# Substitutions in an antibody Fv modelled against glutaredoxin-1

The starting design was an antibody Fv placed against glutaredoxin-1, a small redox protein. All structures and binding effects described here were computed, not observed.

Target sequence: MTITIYGRDNCSYCKRAVELAKQLKGHGYGDYEYIDITSAGINKETLSNLVGKPVDTIPQIFIHGEHIGGYTEFAALVSTL

Starting design: VH: EVQLVESGGGLVQPGGSLRLSCAASEFTVSDYLMSWVRQAPGKGLEWVSVISAYGLIAYADSVKGRFTISRDNSKNTLYLQMNSLRAEDTGVYYCARQRESYFDYWGQGTLVTVSS VL: DIQMTQSPSSLSASVGDRVTITCQASQDLGGLLNWYQQKPGKAPKLLIFDEGDLQTGVPSRFSASGSGTDFTFTISSLQPEDIATYYCHQGLSLTSTFGQGTRLEIK

Folding the sequences together gives this model.
Amino acid sequence: MTITIYGRDNCSYCKRAVELAKQLKGHGYGDYEYIDITSAGINKETLSNLVGKPVDTIPQIFIHGEHIGGYTEFAALVSTL
Amino acid sequence: EVQLVESGGGLVQPGGSLRLSCAASEFTVSDYLMSWVRQAPGKGLEWVSVISAYGLIAYADSVKGRFTISRDNSKNTLYLQMNSLRAEDTGVYYCARQRESYFDYWGQGTLVTVSS
Amino acid sequence: DIQMTQSPSSLSASVGDRVTITCQASQDLGGLLNWYQQKPGKAPKLLIFDEGDLQTGVPSRFSASGSGTDFTFTISSLQPEDIATYYCHQGLSLTSTFGQGTRLEIK
Repeated sequence: MTITIYGRDNCSYCKRAVELAKQLKGHGYGDYEYIDITSAGINKETLSNLVGKPVDTIPQIFIHGEHIGGYTEFAALVSTL
Repeated sequence: EVQLVESGGGLVQPGGSLRLSCAASEFTVSDYLMSWVRQAPGKGLEWVSVISAYGLIAYADSVKGRFTISRDNSKNTLYLQMNSLRAEDTGVYYCARQRESYFDYWGQGTLVTVSS
Repeated sequence: DIQMTQSPSSLSASVGDRVTITCQASQDLGGLLNWYQQKPGKAPKLLIFDEGDLQTGVPSRFSASGSGTDFTFTISSLQPEDIATYYCHQGLSLTSTFGQGTRLEIK
């Protein structure tokens, strides 16, 4: 399964989400993809459209194309392994 | 202005039940992490439960199996169903909006007293 | 659960004093810790979140620093309206936890 993380530099939660994605590798998950929203020109409105609901925090995490939430939801997932 | 208004507190005997409500305005409850936090008289803050926008639910060990957090999106309202109440559940119950790790808005609280 | 130990439990200071409150976590939090103010009879209010970020409308006399397990909250020049109980809080784990609180009084 592919993990996609939308985040930016100087974001502590985004860095923590990357570390969590590394932990999931080898537990039925593949490599992660990190999309820097600043470099990609993704603002809050665009990110909300990608998610399908209003969001105002980063990171936002997708697994196999499904939005699972932000850092809190992702950390909860990792804690079950 | 974001507002959270708790209601449903009161006096109840041990073993009894109460349902707390938290009505939200100026934001959609189902888009956020929402928590209940309680405070016994003269004591500190204790986190009770959280519900996420994505269906994640967790409870403090002290309330697991007795309390149930839920929400009604049509009413923009968070709930805490409290069963098998004990004297140590006495306190002020706050609902709070959570942004990842922190609570940016709090309600005024509703008092729950569990006493014979 | 991550335990949060806050010091001191209470303190008394004069207007204009520098006030320092410490918080120690049982696990590494990185730089992520939150601070709340609670005035008597009122709900808590967020002052500082994450890596020392001030919530909107919070005066600049409030600050916080620290990383790992050791964190410090500072009021640079105590004002009369700062009488309150202050709480540190970690929300990194799903079962978030608060320090026991520091009651601040004016001499």

Numbering runs sequentially along each chain, not by an antibody scheme. Binder residues are labelled heavy or light, and all others belong to the target.

The light chain lay against the helix bearing Ser12, Tyr13 and Arg16. Heavy CDR-H2 covered the His67–Gly69 strand and the helical residues Glu73 and Ala76. Between them, heavy Glu100 hydrogen-bonded to Tyr71 and Thr72, and heavy Arg99 formed a salt bridge with Asp56. Each variant was built from, and compared with, the best design so far, called the template.

## Light L29V and G30Y

In CDR-L1, light Leu29 made a backbone hydrogen bond to Arg16, which light Gly30 only grazed. Together, L29V and G30Y made predicted binding far weaker. No reliable pose emerged. The loop may have resisted a ring in place of glycine, but the two effects could not be separated.

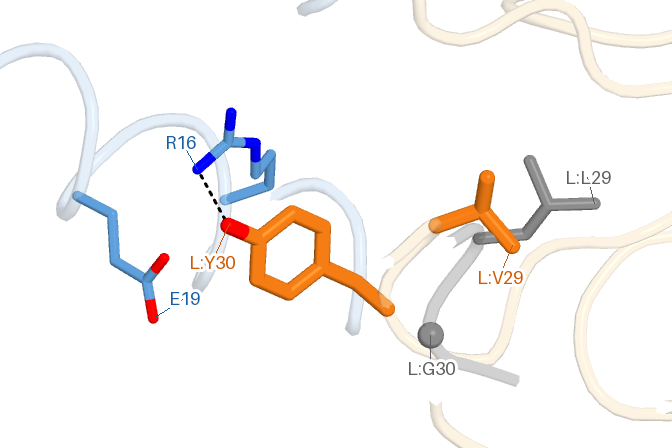
Light L29V and G30Y near Arg16 and Glu19, with old side chains gray, new ones orange and target residues blue. Here and below, any dashes link polar atoms that lie close in one sampled model; some don't hold up in repeat predictions, and the text doesn't count them.

## Heavy Y54T and S101F

Heavy Tyr54 lay across Lys53, the His67–Gly69 strand and Glu73, hydrogen-bonding to His67. Heavy Ser101, in CDR-H3, touched and hydrogen-bonded to Tyr13. With Y54T and S101F, predicted binding went sharply downward, and the placement became uncertain. Either the lost ring or the added bulk beside Tyr13 could have been responsible.

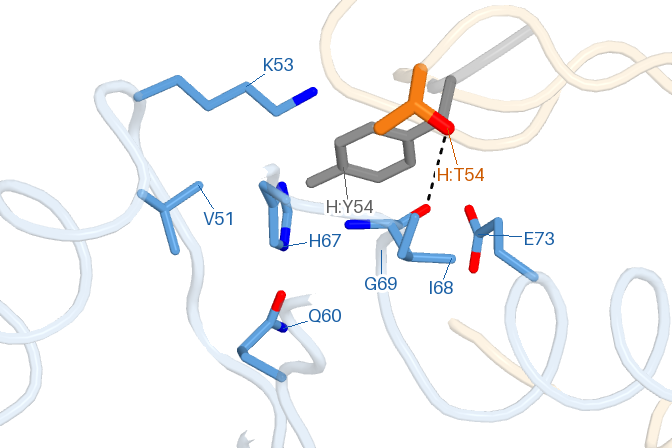
Heavy Y54T with nearby Lys53, His67, Ile68, Gly69 and Glu73.

## Light L32F

Light Leu32, in CDR-L1, rested against Ser12 and Tyr13. Edited by L32F, the binder was expected to bind less strongly. It found no dependable position, perhaps because a rigid ring fitted this helix surface less well than leucine.

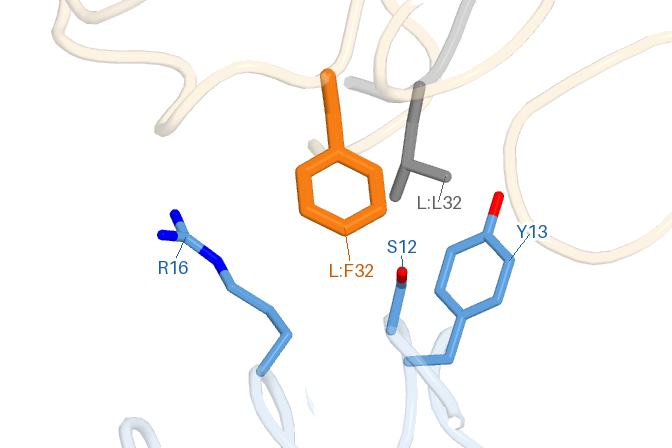
Light L32F beside Ser12, Tyr13 and Arg16.

## Heavy S30V and S52R

Heavy Ser30, in CDR-H1, brushed Lys53, while heavy Ser52, in CDR-H2, touched and hydrogen-bonded to Glu73. After S30V and S52R, the modelled interface was plausibly less stable. Arginine could in principle pair with Glu73, but no trustworthy pose supported that, and neither substitution could be blamed alone.

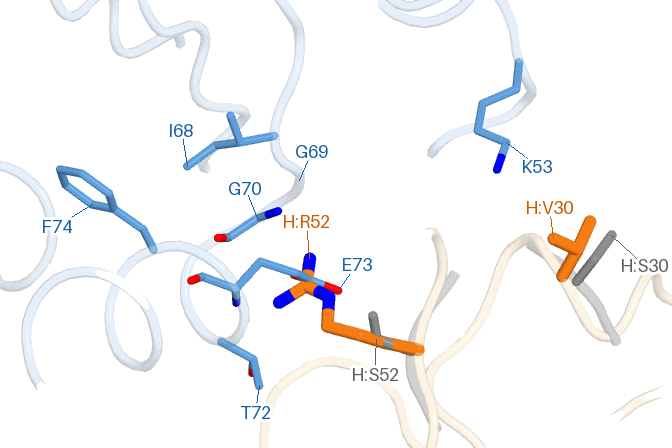
Heavy S30V and S52R laid onto the template's pose, with Lys53, Thr72 and Glu73 among the residues drawn.

## Heavy A53S

Heavy Ala53, in CDR-H2, made only glancing contact with Lys53 and Glu73. Modelling suggested that, upon A53S, the binder roughly retained its affinity. The new serine hydrogen-bonded to Lys53, but heavy Ser52 lost its bond to Glu73, so the changes may have cancelled. The template stayed as it was.

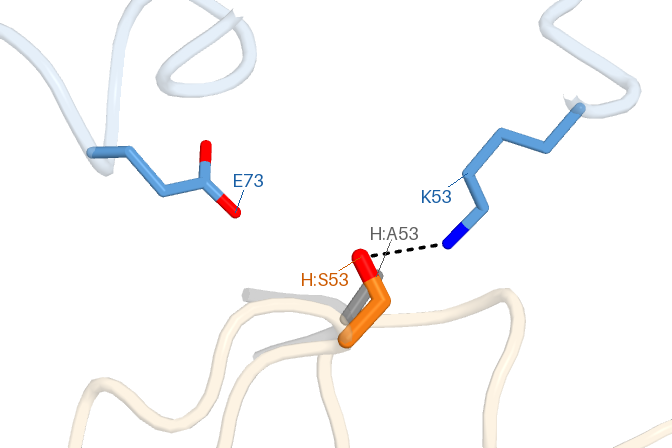
Heavy A53S with Lys53 and Glu73.

## Heavy Y54L

Heavy Tyr54, which covered the strand and bonded to His67, was now replaced alone. Y54L made predicted binding much weaker and left the pose unresolved. Like threonine earlier, leucine lacked both the flat ring and the far-reaching hydroxyl, suggesting that one or both mattered.

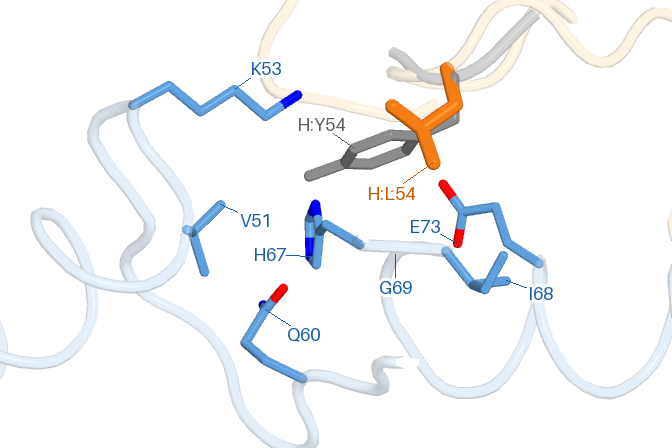
Heavy Y54L with nearby Lys53, His67, Ile68, Gly69 and Glu73.

## Light L32G

L32G removed the light Leu32 side chain that met Ser12 and Tyr13. The direction of predicted binding was downward, with no convincing pose. Since phenylalanine had also fared worse, the position seemed to need a hydrophobic group of about leucine's size and shape.

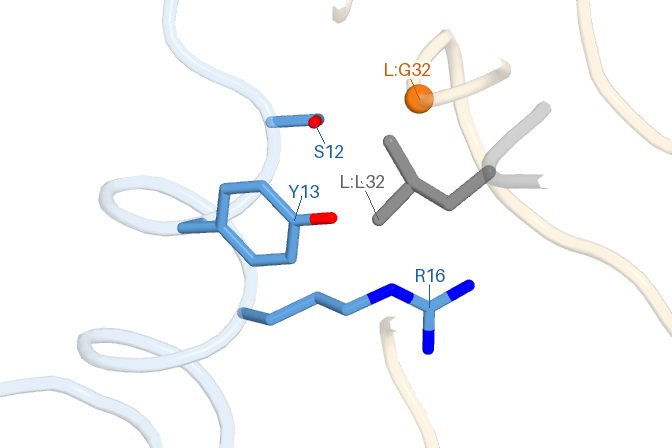
Light L32G beside Ser12, Tyr13 and Arg16.

## Light S93T

Light Ser93, in CDR-L3, had no lasting contact with the target. With S93T, the binder was expected to bind less strongly. The complex could not be modelled with confidence, and the contacts offered no explanation.

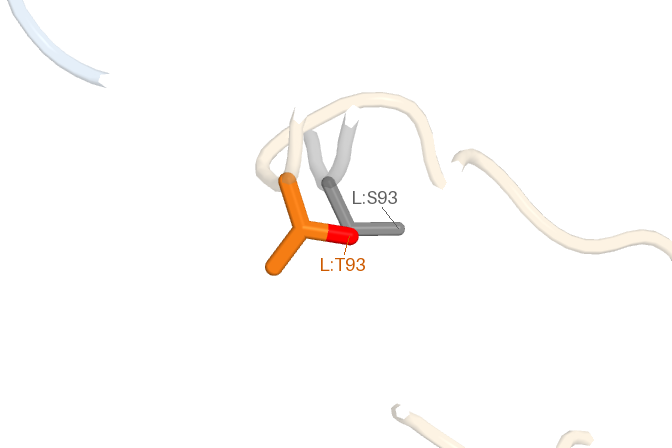
Light S93T, with no target residue close enough to draw.

## Heavy S101D and light E51Y

Heavy Ser101 hydrogen-bonded to Tyr13, and light Glu51, in CDR-L2, to Ser12. After S101D and E51Y, the modelled interface was plausibly far less stable. No firm pose remained. Burying a charge near Tyr13 or losing the Ser12 bond could each have been costly.

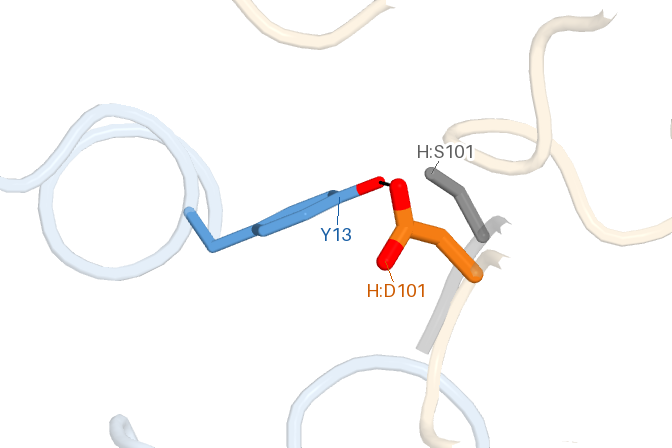
Heavy S101D beside Tyr13.

## Heavy S30T

Heavy Ser30, which just reached Lys53, was next changed alone. Modelling suggested that, upon S30T, the binder lost affinity. Its placement was unreliable, which so faint a contact did not explain. Both replacements tried here were β-branched, possibly a poor fit for the loop.

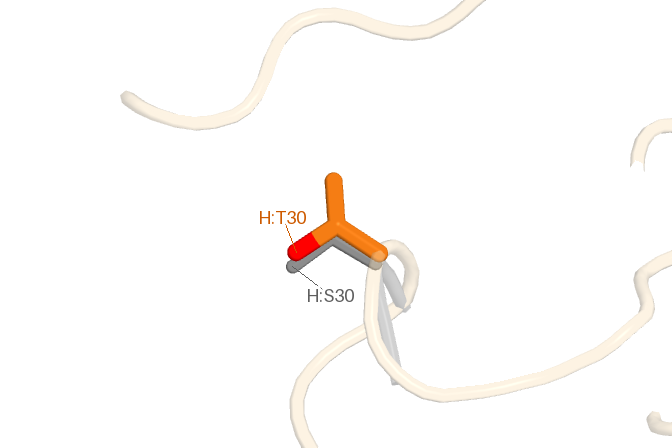
Heavy S30T, with no target residue within drawing range.

## Heavy L56I and light L29F

Heavy Leu56, in CDR-H2, sat against Glu73 and Ala76, and light Leu29 held Arg16 through its backbone. Together, L56I and L29F made predicted binding stronger, and this variant became the template.

Heavy Ile56 kept the same partners, while light Phe29 had no persistent target contact. Light Gly30 took over the backbone bond to Arg16, and heavy Ser101 gained one to Tyr13. The loops may have settled more favorably, though neither substitution could be credited separately.

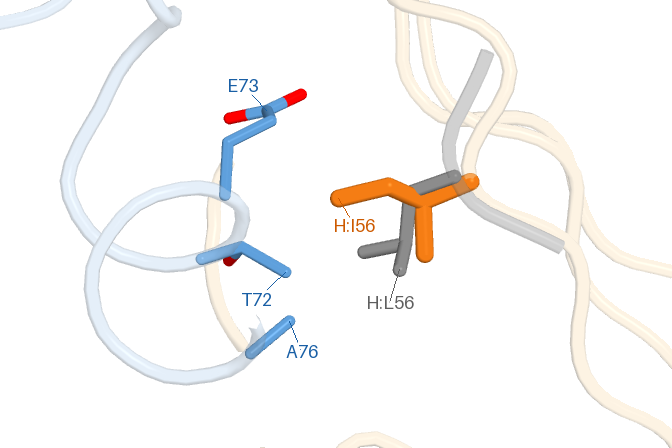
Heavy L56I with Thr72, Glu73 and Ala76.

## Light L32F on the new template

Light Leu32 now touched Arg16 as well as Ser12 and Tyr13. With L32F, predicted binding went steeply downward. The pose was again in doubt, consistent with a snug site suited to leucine.

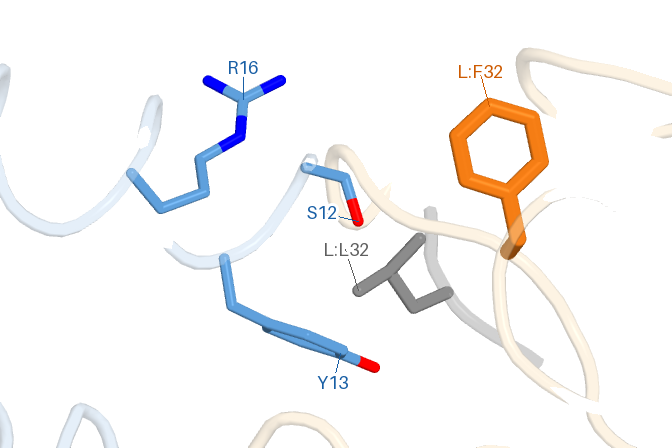
Light L32F in the new template, beside Ser12, Tyr13 and Arg16.

## Light L92V

Light Leu92, in CDR-L3, nestled against Tyr13, Arg16 and Tyr71. Edited by L92V, the binder was expected to bind far less strongly. No credible pose was found. Valine, shorter by a carbon, probably could not reach across both helices.

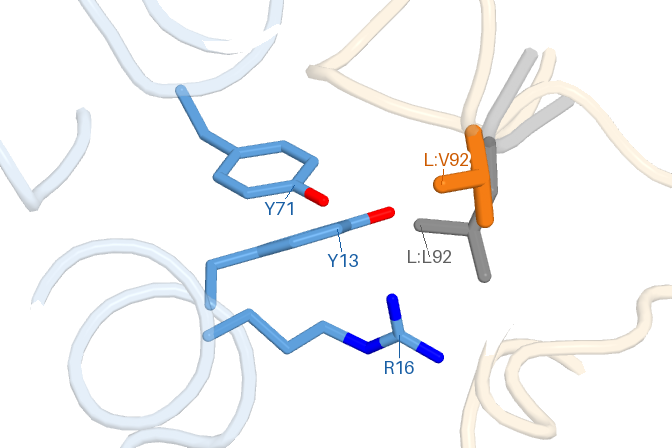
Light L92V with Tyr13, Arg16 and Tyr71.

## Heavy S101A

Heavy Ser101 lay against Tyr13, bonding through both side chain and backbone. After S101A, the modelled interface was plausibly more stable, and the substitution was carried forward.

Alanine gave up the side-chain bond but kept the backbone bond and the packing. The hydroxyl may not have repaid the cost of shedding its water. A preference for a small, nonpolar residue would also fit the losses with phenylalanine and aspartate, though those came in pairs.

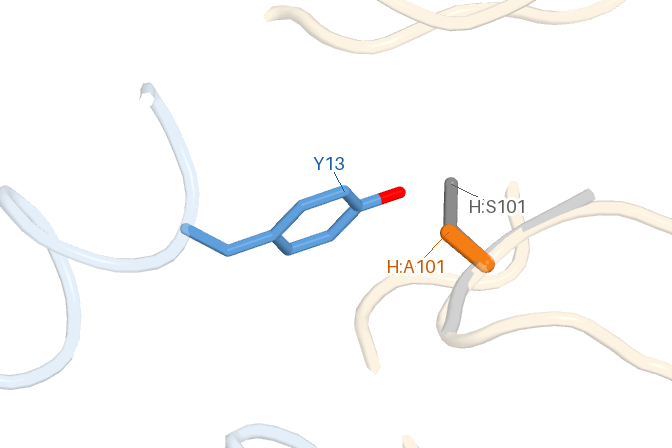
Heavy S101A beside Tyr13.

## Heavy S52M

Heavy Ser52 still touched and hydrogen-bonded to Glu73. Modelling suggested that, upon S52M, the binder gained affinity, making this the new template.

Methionine dropped that bond and lay along Glu73 and Ala76. Heavy Leu33 gained contact with Glu73, heavy Ile56 with Leu77, and heavy Glu100 with Gly70. Meanwhile, heavy Asp31 lost a salt bridge to Lys53, heavy Tyr32 a hydrogen bond to Asp56, and heavy Tyr54 its contact with Gly69. Broader nonpolar coverage of the helix apparently outweighed these losses, something the charged arginine tried earlier would be less suited to provide.

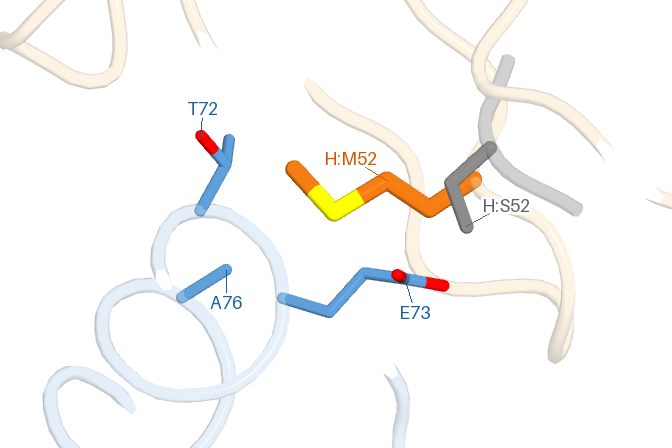
Heavy S52M with Thr72, Glu73 and Ala76.

## The resulting design

The best design carried heavy S52M, L56I and S101A with light L29F. Its interface was modelled with confidence, and its predicted binding was far better than at the start.

Final design: VH: EVQLVESGGGLVQPGGSLRLSCAASEFTVSDYLMSWVRQAPGKGLEWVSVIMAYGIIAYADSVKGRFTISRDNSKNTLYLQMNSLRAEDTGVYYCARQREAYFDYWGQGTLVTVSS VL: DIQMTQSPSSLSASVGDRVTITCQASQDFGGLLNWYQQKPGKAPKLLIFDEGDLQTGVPSRFSASGSGTDFTFTISSLQPEDIATYYCHQGLSLTSTFGQGTRLEIK

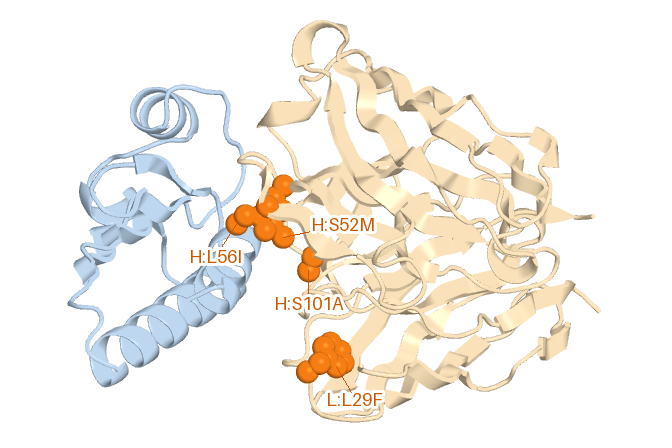
The final complex, with the target pale blue, the binder pale orange and the changed side chains as orange spheres.

## What the predictions favored

Around Tyr13 and Arg16, the predictions favored closely fitted aliphatic side chains: leucine at light 32 and 92, and alanine at heavy 101. Along Glu73, Ala76 and Leu77, they favored a nonpolar cover, with methionine at heavy 52 beside heavy Leu33 and Ile56. Over His67 and Ile68, they favored tyrosine at heavy 54.

Several polar contacts persisted: heavy Arg99 with Asp56, heavy Glu100 with Tyr71 and Thr72, light Asp50 with Tyr13, and light Glu51 with Ser12. None was tested in isolation.

The predictions argued against removing the heavy Tyr54 ring, resizing light Leu32, shortening light Leu92, or placing threonine at heavy 30 or light 93. Bulk or charge at heavy 101 was also suspect, on paired evidence only. Hydrogen bonds alone were a poor guide, since both single substitutions that improved predicted binding gave one up.